Nanobody variants against the UPF0102 protein GCM10007392_12140

The target is UPF0102 protein GCM10007392_12140 from Saccharospirillum: MVWRPTKGQAAETLAEQWCVQQGWSPITRNFRVKGGEIDLICLDDNTLVFIEVRQRRSERYGGAGASITAAKQRKLIIAAQQFLQGHREHASRPARFDVITLGRDDDLNWIKSAFTAG

The starting nanobody, numbered sequentially along its chain: QVQLQESGGGLVQAGGSLRLSCAASGSTFRIINMGWYRQAPGKEREFVAAIFSDGGTEYRDSVKGRFTISRDNAKNTVYLQMNSLKPEDTAVYYCAAFVFRGGGYYRYWGQGTQVTVSS

A model of the two together, with the target as the first chain:
């Protein structure tokens, strides 16, 4: 019997593995609140890293894998704030928002501090 | 440090209105959003509304259409206009600011203002 991950689960698994290779500690995946979801949350030393995992379906650049709309960013920021509200052990930590984009053949692009808030 | 001062709470009958204010002050920082959370007795603090520096807004679904968040032209002061209040809106309302400072994002809280809606 051969186990096969879903496409979304495979991308998040690869992104998490990459984060571990960077020395970060995974905290959770697919944190959901009403109105938003954070794909991956890791701890990089004392900093909470909220991660959007994206998968490119084409090698062409069309903007779809390169940027996140302002509306999406606001929802991600609100979801992150609700995570901090519900996890007092992390509430005093500084936070950061990163994007990991996976291309073909598990090619990985990391954008540190990808959100320009406001 | 960022200091937040709420005002405008009080007692009101169901169906009534209140307007909350929150002023932010303190050292150099960049405000990402300001907004409101609320906490009823025995419950976790929950998100109500936020306004971002670009003017975008986010609301808890249960308050959409009844509450309006706004910001004055002077910046660093936000208002929550609460209309059609229900007893279920009774809570301590906390102002919150999410700021960028020293290479990271931080959240600050006010002291809270009581809103009580009688039936």
């Amino acid at each position: 019997m051969v186990w096969r991950p879903t496409k979304g689960q495979a991308a998040e698994t690869l992104a998490e593995q990459w984060c571990v290779q960077q020395g970060w500690s995974p905290i959770t995946r697919n944190f959901r609140v009403k109105g938003g979801e954070i794909d991956l949350i890791c701890l990089d030393d004392n900093t909470l890293v909220f991660i959007e995992v994206r998968q490119r379906r084409s090698e062409r650049y069309g903007g779809a894998g390169a940027s996140i709309t302002a509306a999406k960013q606001r929802k991600l920021i609100i979801a992150a704030q609700q995570f901090l509200q519900g996890h007092r052990e992390h509430a005093s930590r500084p936070a950061r928002f990163d994007v990991i984009t996976l291309g073909r053949d598990d090619d990985l692009n990391w954008i540190k501090s990808a959100f320009t808030a406001g | 440090q960022v200091q937040l001062q709420e005002s405008g709470g009080g007692l009101v009958q169901a169906g009534g209105s209140l307007r909350l204010s929150c002023a932010a002050s303190g050292s150099t920082f960049r405000i990402i959003n300001m907004g409101w959370y609320r906490q009823a007795p025995g419950k976790e603090r929950e998100f109500v509304a936020a306004i971002f520096s670009d003017g975008g807004t986010e609301y808890r679904d249960s308050v959409k259409g009844r509450f309006t968040i706004s910001r004055d032209n002077a910046k660093n002061t936000v208002y929550l206009q609460m209309n059609s209040l229900k007893p279920e809106d009774t809570a301590v309302y906390y102002c919150a600011a999410f700021v960028f400072r020293g290479g990271g994002y931080y959240r600050y809280w006010g002291q809270g203002t009581q809103v009580t809606v009688s039936s």

All structures and changes in binding described here are computed predictions, not measurements.

1. The first trial pairs N33Y in the binder's CDR1 with S53E in CDR2. Asn33 hydrogen-bonds to target Gln81, while Ser53 grazes target Gly118. The variant is predicted to bind far worse than the starting design, which remains the current lead. It cannot be placed reliably on the target. A bulky ring beside Gln81 or the added charge could be responsible, but their effects cannot be separated.

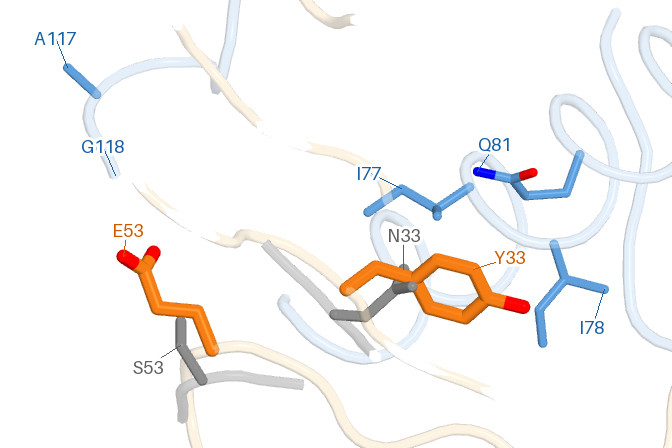
N33Y and S53E near target Ile77, Ile78, Gln81, Ala117 and Gly118, with old side chains gray, new ones orange and target residues blue. The close-ups each come from a single predicted structure, whose polar contacts are dashed; the description keeps to bonds found in a majority of the models.

2. F52V replaces a CDR2 ring that rests against Arg74, Ile77 and Ile78 on a target helix. The modelled interaction gets much weaker, and no dependable arrangement emerges. Valine is also hydrophobic, but probably too short to cover the same surface.

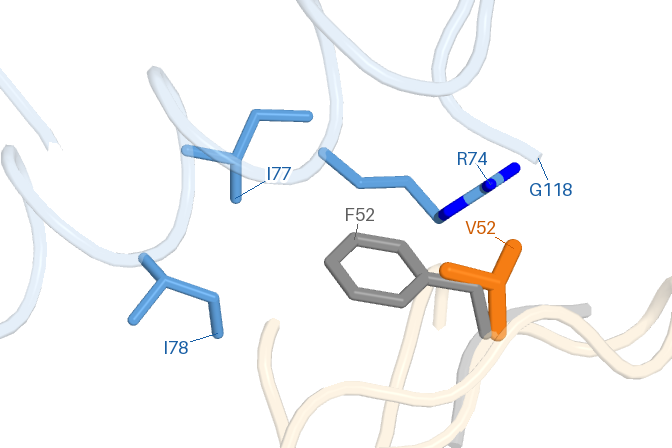
F52V laid onto the earlier design's pose, beside target Arg74, Ile77 and Ile78.

3. S53F puts an aromatic ring where the binder's serine brushes target Gly118. This edit is predicted to weaken binding. The new contacts are uncertain, though there may be little room for a large side chain beside the end of the target chain.

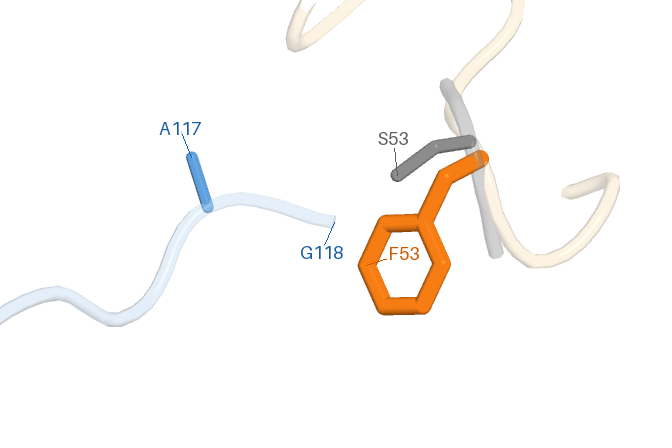
S53F overlaid on the earlier design's pose, near target Ala117 and Gly118.

4. F98N alters CDR3, where Phe98 lies against target Ile77 and Gln81 on the helix and Phe97 on a strand. The variant is predicted to bind far more weakly, and its position is unresolved. A small polar amide is probably a poor substitute for a ring that spans helix and strand.

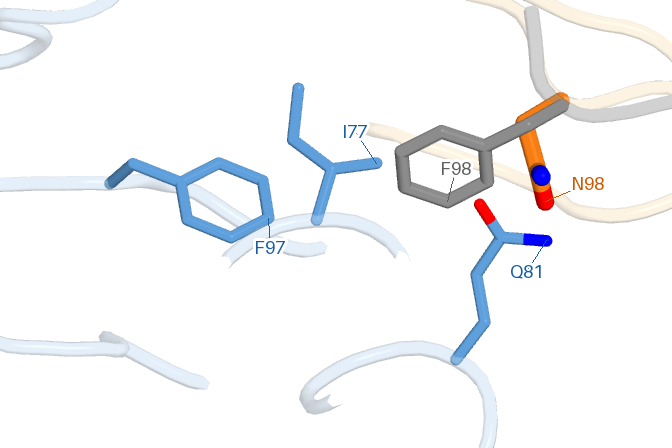
F98N laid onto the earlier design's pose, with target Ile77, Gln81 and Phe97.

5. This trial combines A50G in CDR2 with G104I in CDR3. Ala50 lightly touches target Ile78, and Gly104 skims target Pro94 and Ala95. Predicted binding is much worse, with no trustworthy geometry. Losing a methyl group may loosen the packing, or isoleucine may crowd the loop, but neither edit is tested alone.

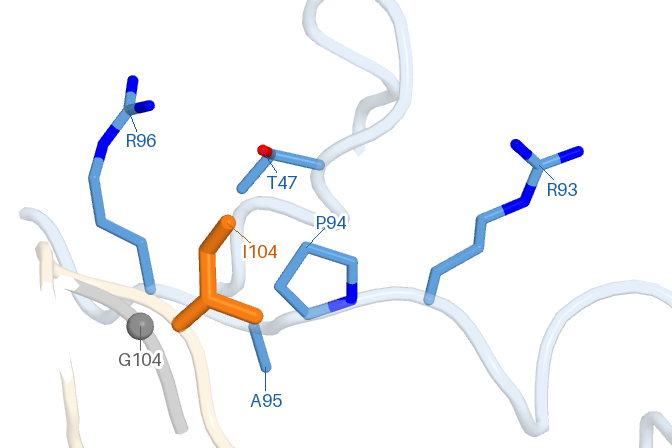
G104I overlaid on the earlier design's pose, near target Arg93, Pro94, Ala95 and Arg96.

6. F98L substitutes an aliphatic side chain for the binder ring that meets target Ile77, Gln81 and Phe97. The modelled interaction gets weaker. The placement is uncertain, but the loss is smaller than with asparagine, suggesting that hydrophobicity supplies part of what phenylalanine offers.

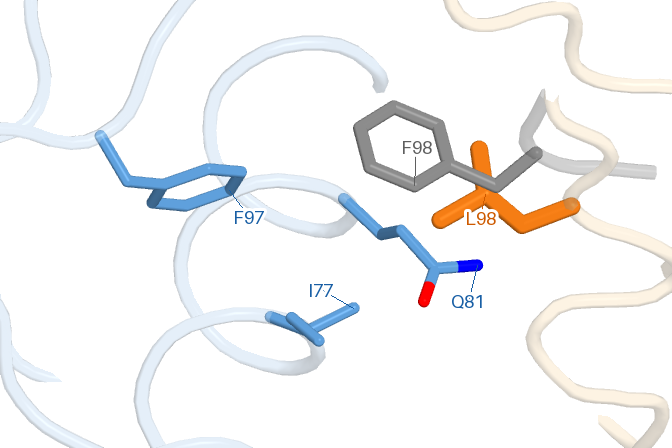
F98L among target Ile77, Gln81 and Phe97.

7. F98H offers a smaller, more polar ring where the same phenylalanine contacts target Ile77, Gln81 and Phe97. This variant is predicted to bind worse, and its contacts cannot be assigned. Taken together, the substitutions at this position suggest a need for both size and a nonpolar surface.

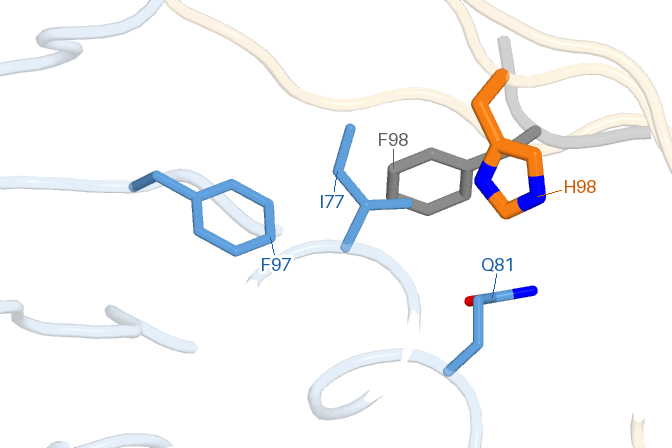
F98H beside target Ile77, Gln81 and Phe97.

8. F52D and D54E both change CDR2. Phe52 covers target Arg74, Ile77 and Ile78, and Asp54 forms a salt bridge with that arginine. The pair is predicted to weaken binding greatly, leaving no well-defined complex. A carboxylate facing isoleucines is plausibly costly, in keeping with the result for F52V, though lengthening the acid at position 54 may also matter.

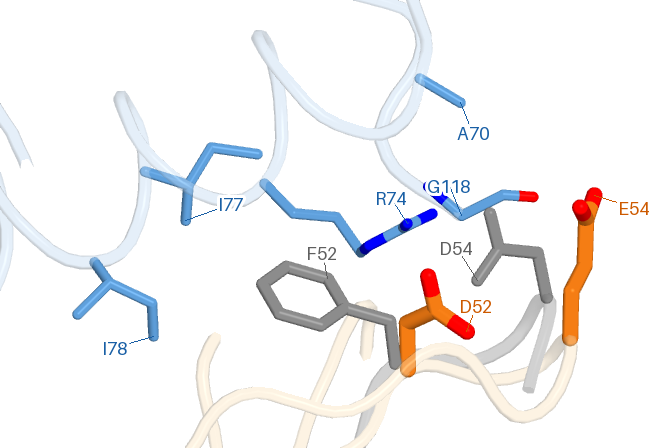
F52D and D54E laid onto the earlier design's pose, near target Arg74, Ile77 and Ile78.

9. G56H in CDR2 accompanies Y105P in CDR3. Gly56 only just reaches target Arg74. Tyr105 lies against target Ala95, Phe97 and Ala117, hydrogen-bonds to the backbone of Phe115, and pairs its own backbone with that of Ala95. The modelled interaction becomes far weaker, with no reliable placement. Proline lacks both the aromatic ring and a backbone NH, so it may disrupt the strand contact, although the histidine could share the blame.

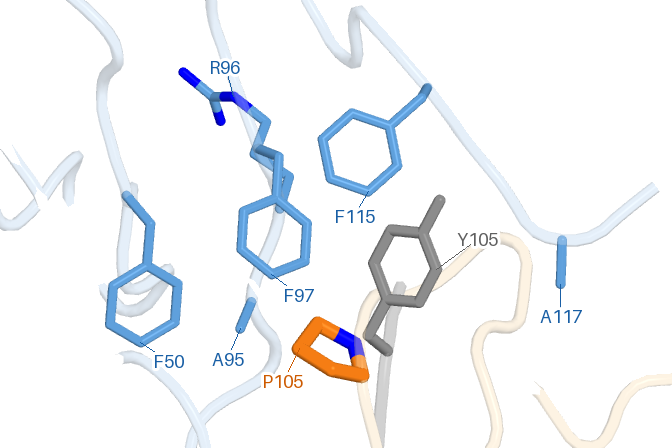
Y105P with target Ala95, Arg96, Phe97, Phe115 and Ala117.

10. Y105F removes only the hydroxyl from that tyrosine, which contacts target Ala95, Phe97, Ala117 and the Phe115 backbone. The variant is predicted to bind far more tightly and becomes the current lead. Phe105 keeps the backbone bond to Ala95, loses the bond to Phe115, and nestles against target Ile77, Ala95 and Phe97. The binder shifts, bringing its Tyr37 against target Gln81 and its Phe100 against Ile77 and Phe97. Binder Asn33 loses its bond to Gln81, while binder Phe47 and Phe98 lose contact with target Gln82 and Phe97, respectively. A plain ring probably settles into this nonpolar patch more easily than one carrying a hydroxyl.

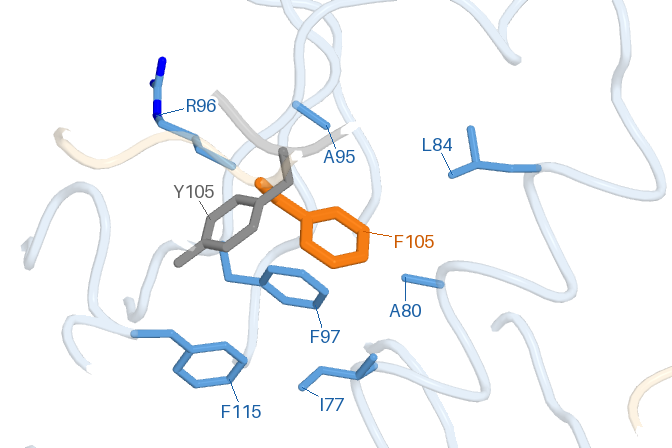
Y105F among target Ile77, Ala80, Leu84, Ala95, Phe97 and Phe115.

11. With Y105F carried forward, this trial adds G56Y and R107Q. Gly56 grazes target Arg74, while Arg107 in CDR3 now touches target Leu84 and hydrogen-bonds to the backbones of Ala91 and Arg93. The pair is predicted to strengthen binding, and both edits join the current lead. Tyr56 lies against Arg74, and Gln107 hydrogen-bonds to target Gln81. The binder moves again, so that its Arg30 and Ile32 reach target Ala117, while its Tyr37, Phe47 and Phe100 lose contacts with the helix. A ring beside arginine and an amide facing glutamine are both plausible sources of the gain.

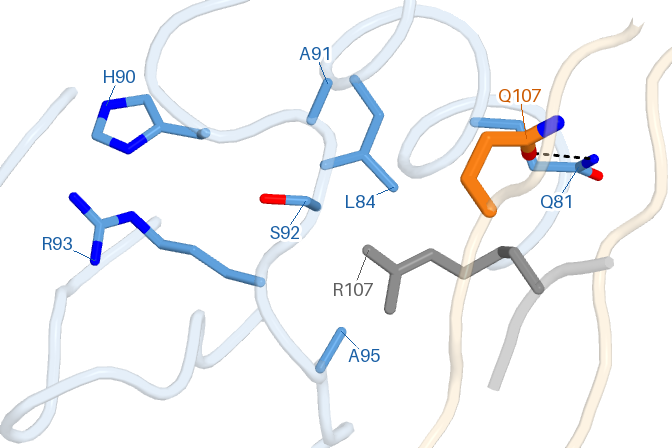
R107Q near target Gln81, Leu84, Ala91 and Arg93.

12. F100L changes a CDR3 ring that, in the current lead, sits against target Thr116 and Ala117. The variant is predicted to bind more weakly. Leu100 retains only Thr116, and binder Arg30 and Ile32 also lose Ala117, although binder Gln107 gains packing with Gln81. The larger ring may help hold the target's terminal loop against CDR1.

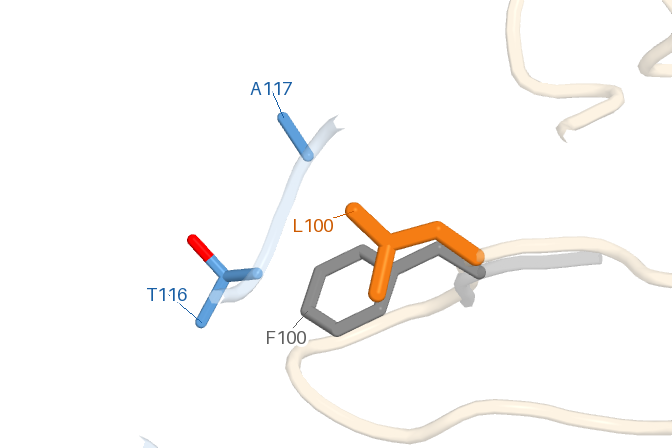
F100L beside target Thr116 and Ala117.

13. N33D is combined with F98N. In the current lead, Asn33 again hydrogen-bonds to target Gln81, and Phe98 contacts target Ile77, Gln81 and Phe97. The modelled interaction weakens sharply, and the binder's position is unclear. F98N alone is very costly in the starting design and may suffice here, so the effect of the aspartate remains unknown.

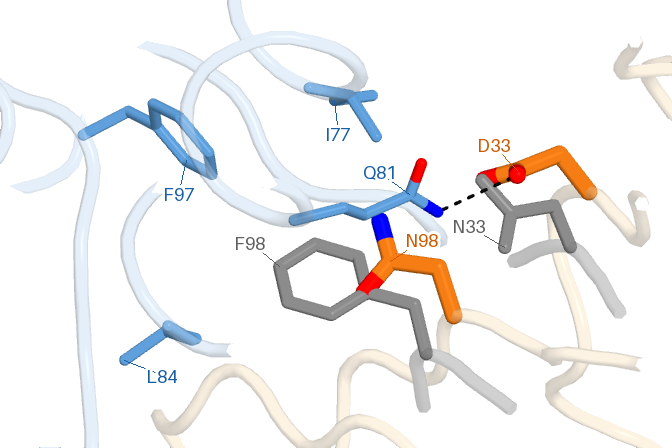
F98N and N33D with target Ile77, Gln81, Leu84 and Phe97.

14. I32Y in CDR1 comes with F98L. Ile32 touches target Ala117, and Phe98 spans target Ile77, Gln81 and Phe97. The result is predicted to bind much worse. Tyr32 finds no lasting contact, and Leu98 keeps Ile77 and Gln81 but misses Phe97. In the shifted complex, binder Phe100 reaches Ile77 and Phe97, and the backbone of binder Gly103 bonds to target Ser113. However, binder Arg30 loses Ala117 and Asn33 loses its bond to Gln81. Disturbed CDR1 contacts may compound the loss of the ring.

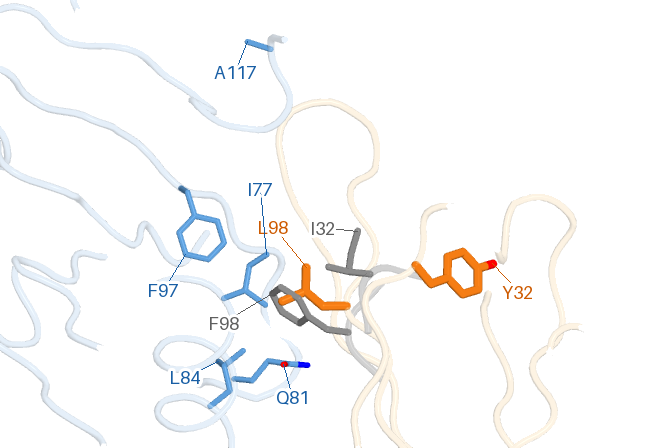
F98L and I32Y near target Ile77, Gln81, Leu84, Phe97 and Ala117.

15. N33L and Q107N replace binder amides that each hydrogen-bond to target Gln81. The variant is predicted to bind better and becomes the current lead. Leu33 fits against target Ile77, Ile78 and Gln81, while Asn107 preserves the hydrogen bond and touches target Leu84. Binder Ile32 gains contact with Ile77, and framework Tyr37 meets and hydrogen-bonds to Gln81. Leucine may suit the helix's nonpolar face while other residues satisfy the glutamine, but neither edit can be credited alone.

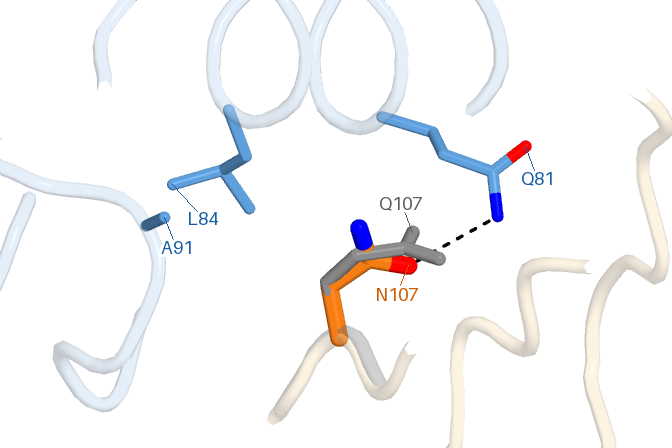
Q107N beside target Gln81, Leu84 and Ala91.

16. F100Y and Y106F add a hydroxyl to one CDR3 ring and remove it from another. Phe100 contacts target Thr116 and Ala117, and Tyr106 rests on target Pro94. Predicted binding is about the same, so the current lead stays. Both new rings keep those partners, suggesting that the hydroxyls matter little, although opposing effects could cancel.

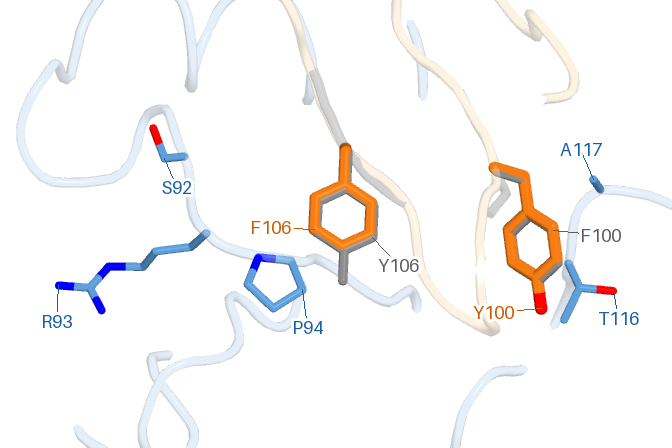
F100Y and Y106F with target Pro94, Thr116 and Ala117.

17. E58W in CDR2 is paired with F100N. Glu58 lies along target Lys34, Gly35 and Ile78, and Phe100 along target Thr116 and Ala117. The modelled interaction gets weaker. Trp58 keeps the glutamate's neighbours and adds a hydrogen bond to the Lys34 backbone, while Asn100 retains only Ala117. Binder Tyr59 loses its backbone bond to Lys34, and binder Leu33 and Phe98 lose target Ile78 and Ala80, respectively. Removing the ring at position 100 probably contributes, as with F100L, though tryptophan's bulk may also unsettle the fit.

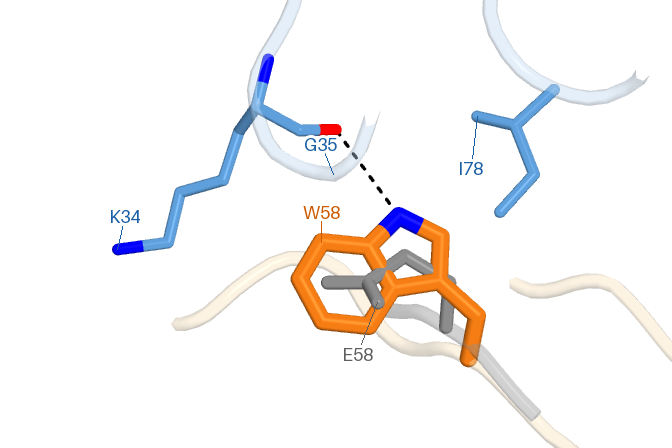
E58W near target Lys34, Gly35 and Ile78.

The best design overall comes from trial 15. It carries N33L, G56Y, Y105F and R107N (by way of glutamine), and is predicted to bind far better than the start, with a confidently modelled interface.

Its sequence is: QVQLQESGGGLVQAGGSLRLSCAASGSTFRIILMGWYRQAPGKEREFVAAIFSDGYTEYRDSVKGRFTISRDNAKNTVYLQMNSLKPEDTAVYYCAAFVFRGGGFYNYWGQGTQVTVSS

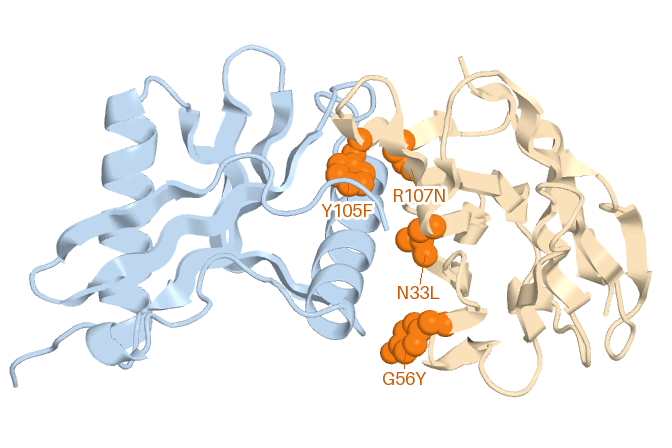
The final complex, with the target pale blue, the binder pale orange and the side chains that differ from the start as orange spheres.

Against this target, the predictions favor hydrophobic cover for Ile77 and Ile78 on its helix and Ala95 and Phe97 on its strand. Phenylalanines at binder positions 52, 98 and 105 carry this core, and position 105 also pairs with the strand backbone. Aromatic rings at binder positions 100 and 106 meet the target's loops, where phenylalanine and tyrosine appear similarly acceptable.

Evidence from paired edits favors binder Leu33 on the helix, Asn107 as a polar partner for target Gln81, and Tyr56 against target Arg74, beside the salt bridge from binder Asp54. The predictions argue against smaller or polar replacements at 52 and 98, a hydroxyl at 105, a bulky ring at 53 and loss of the ring at 100. Proline at 105 is also suspect, though it is tested only in combination.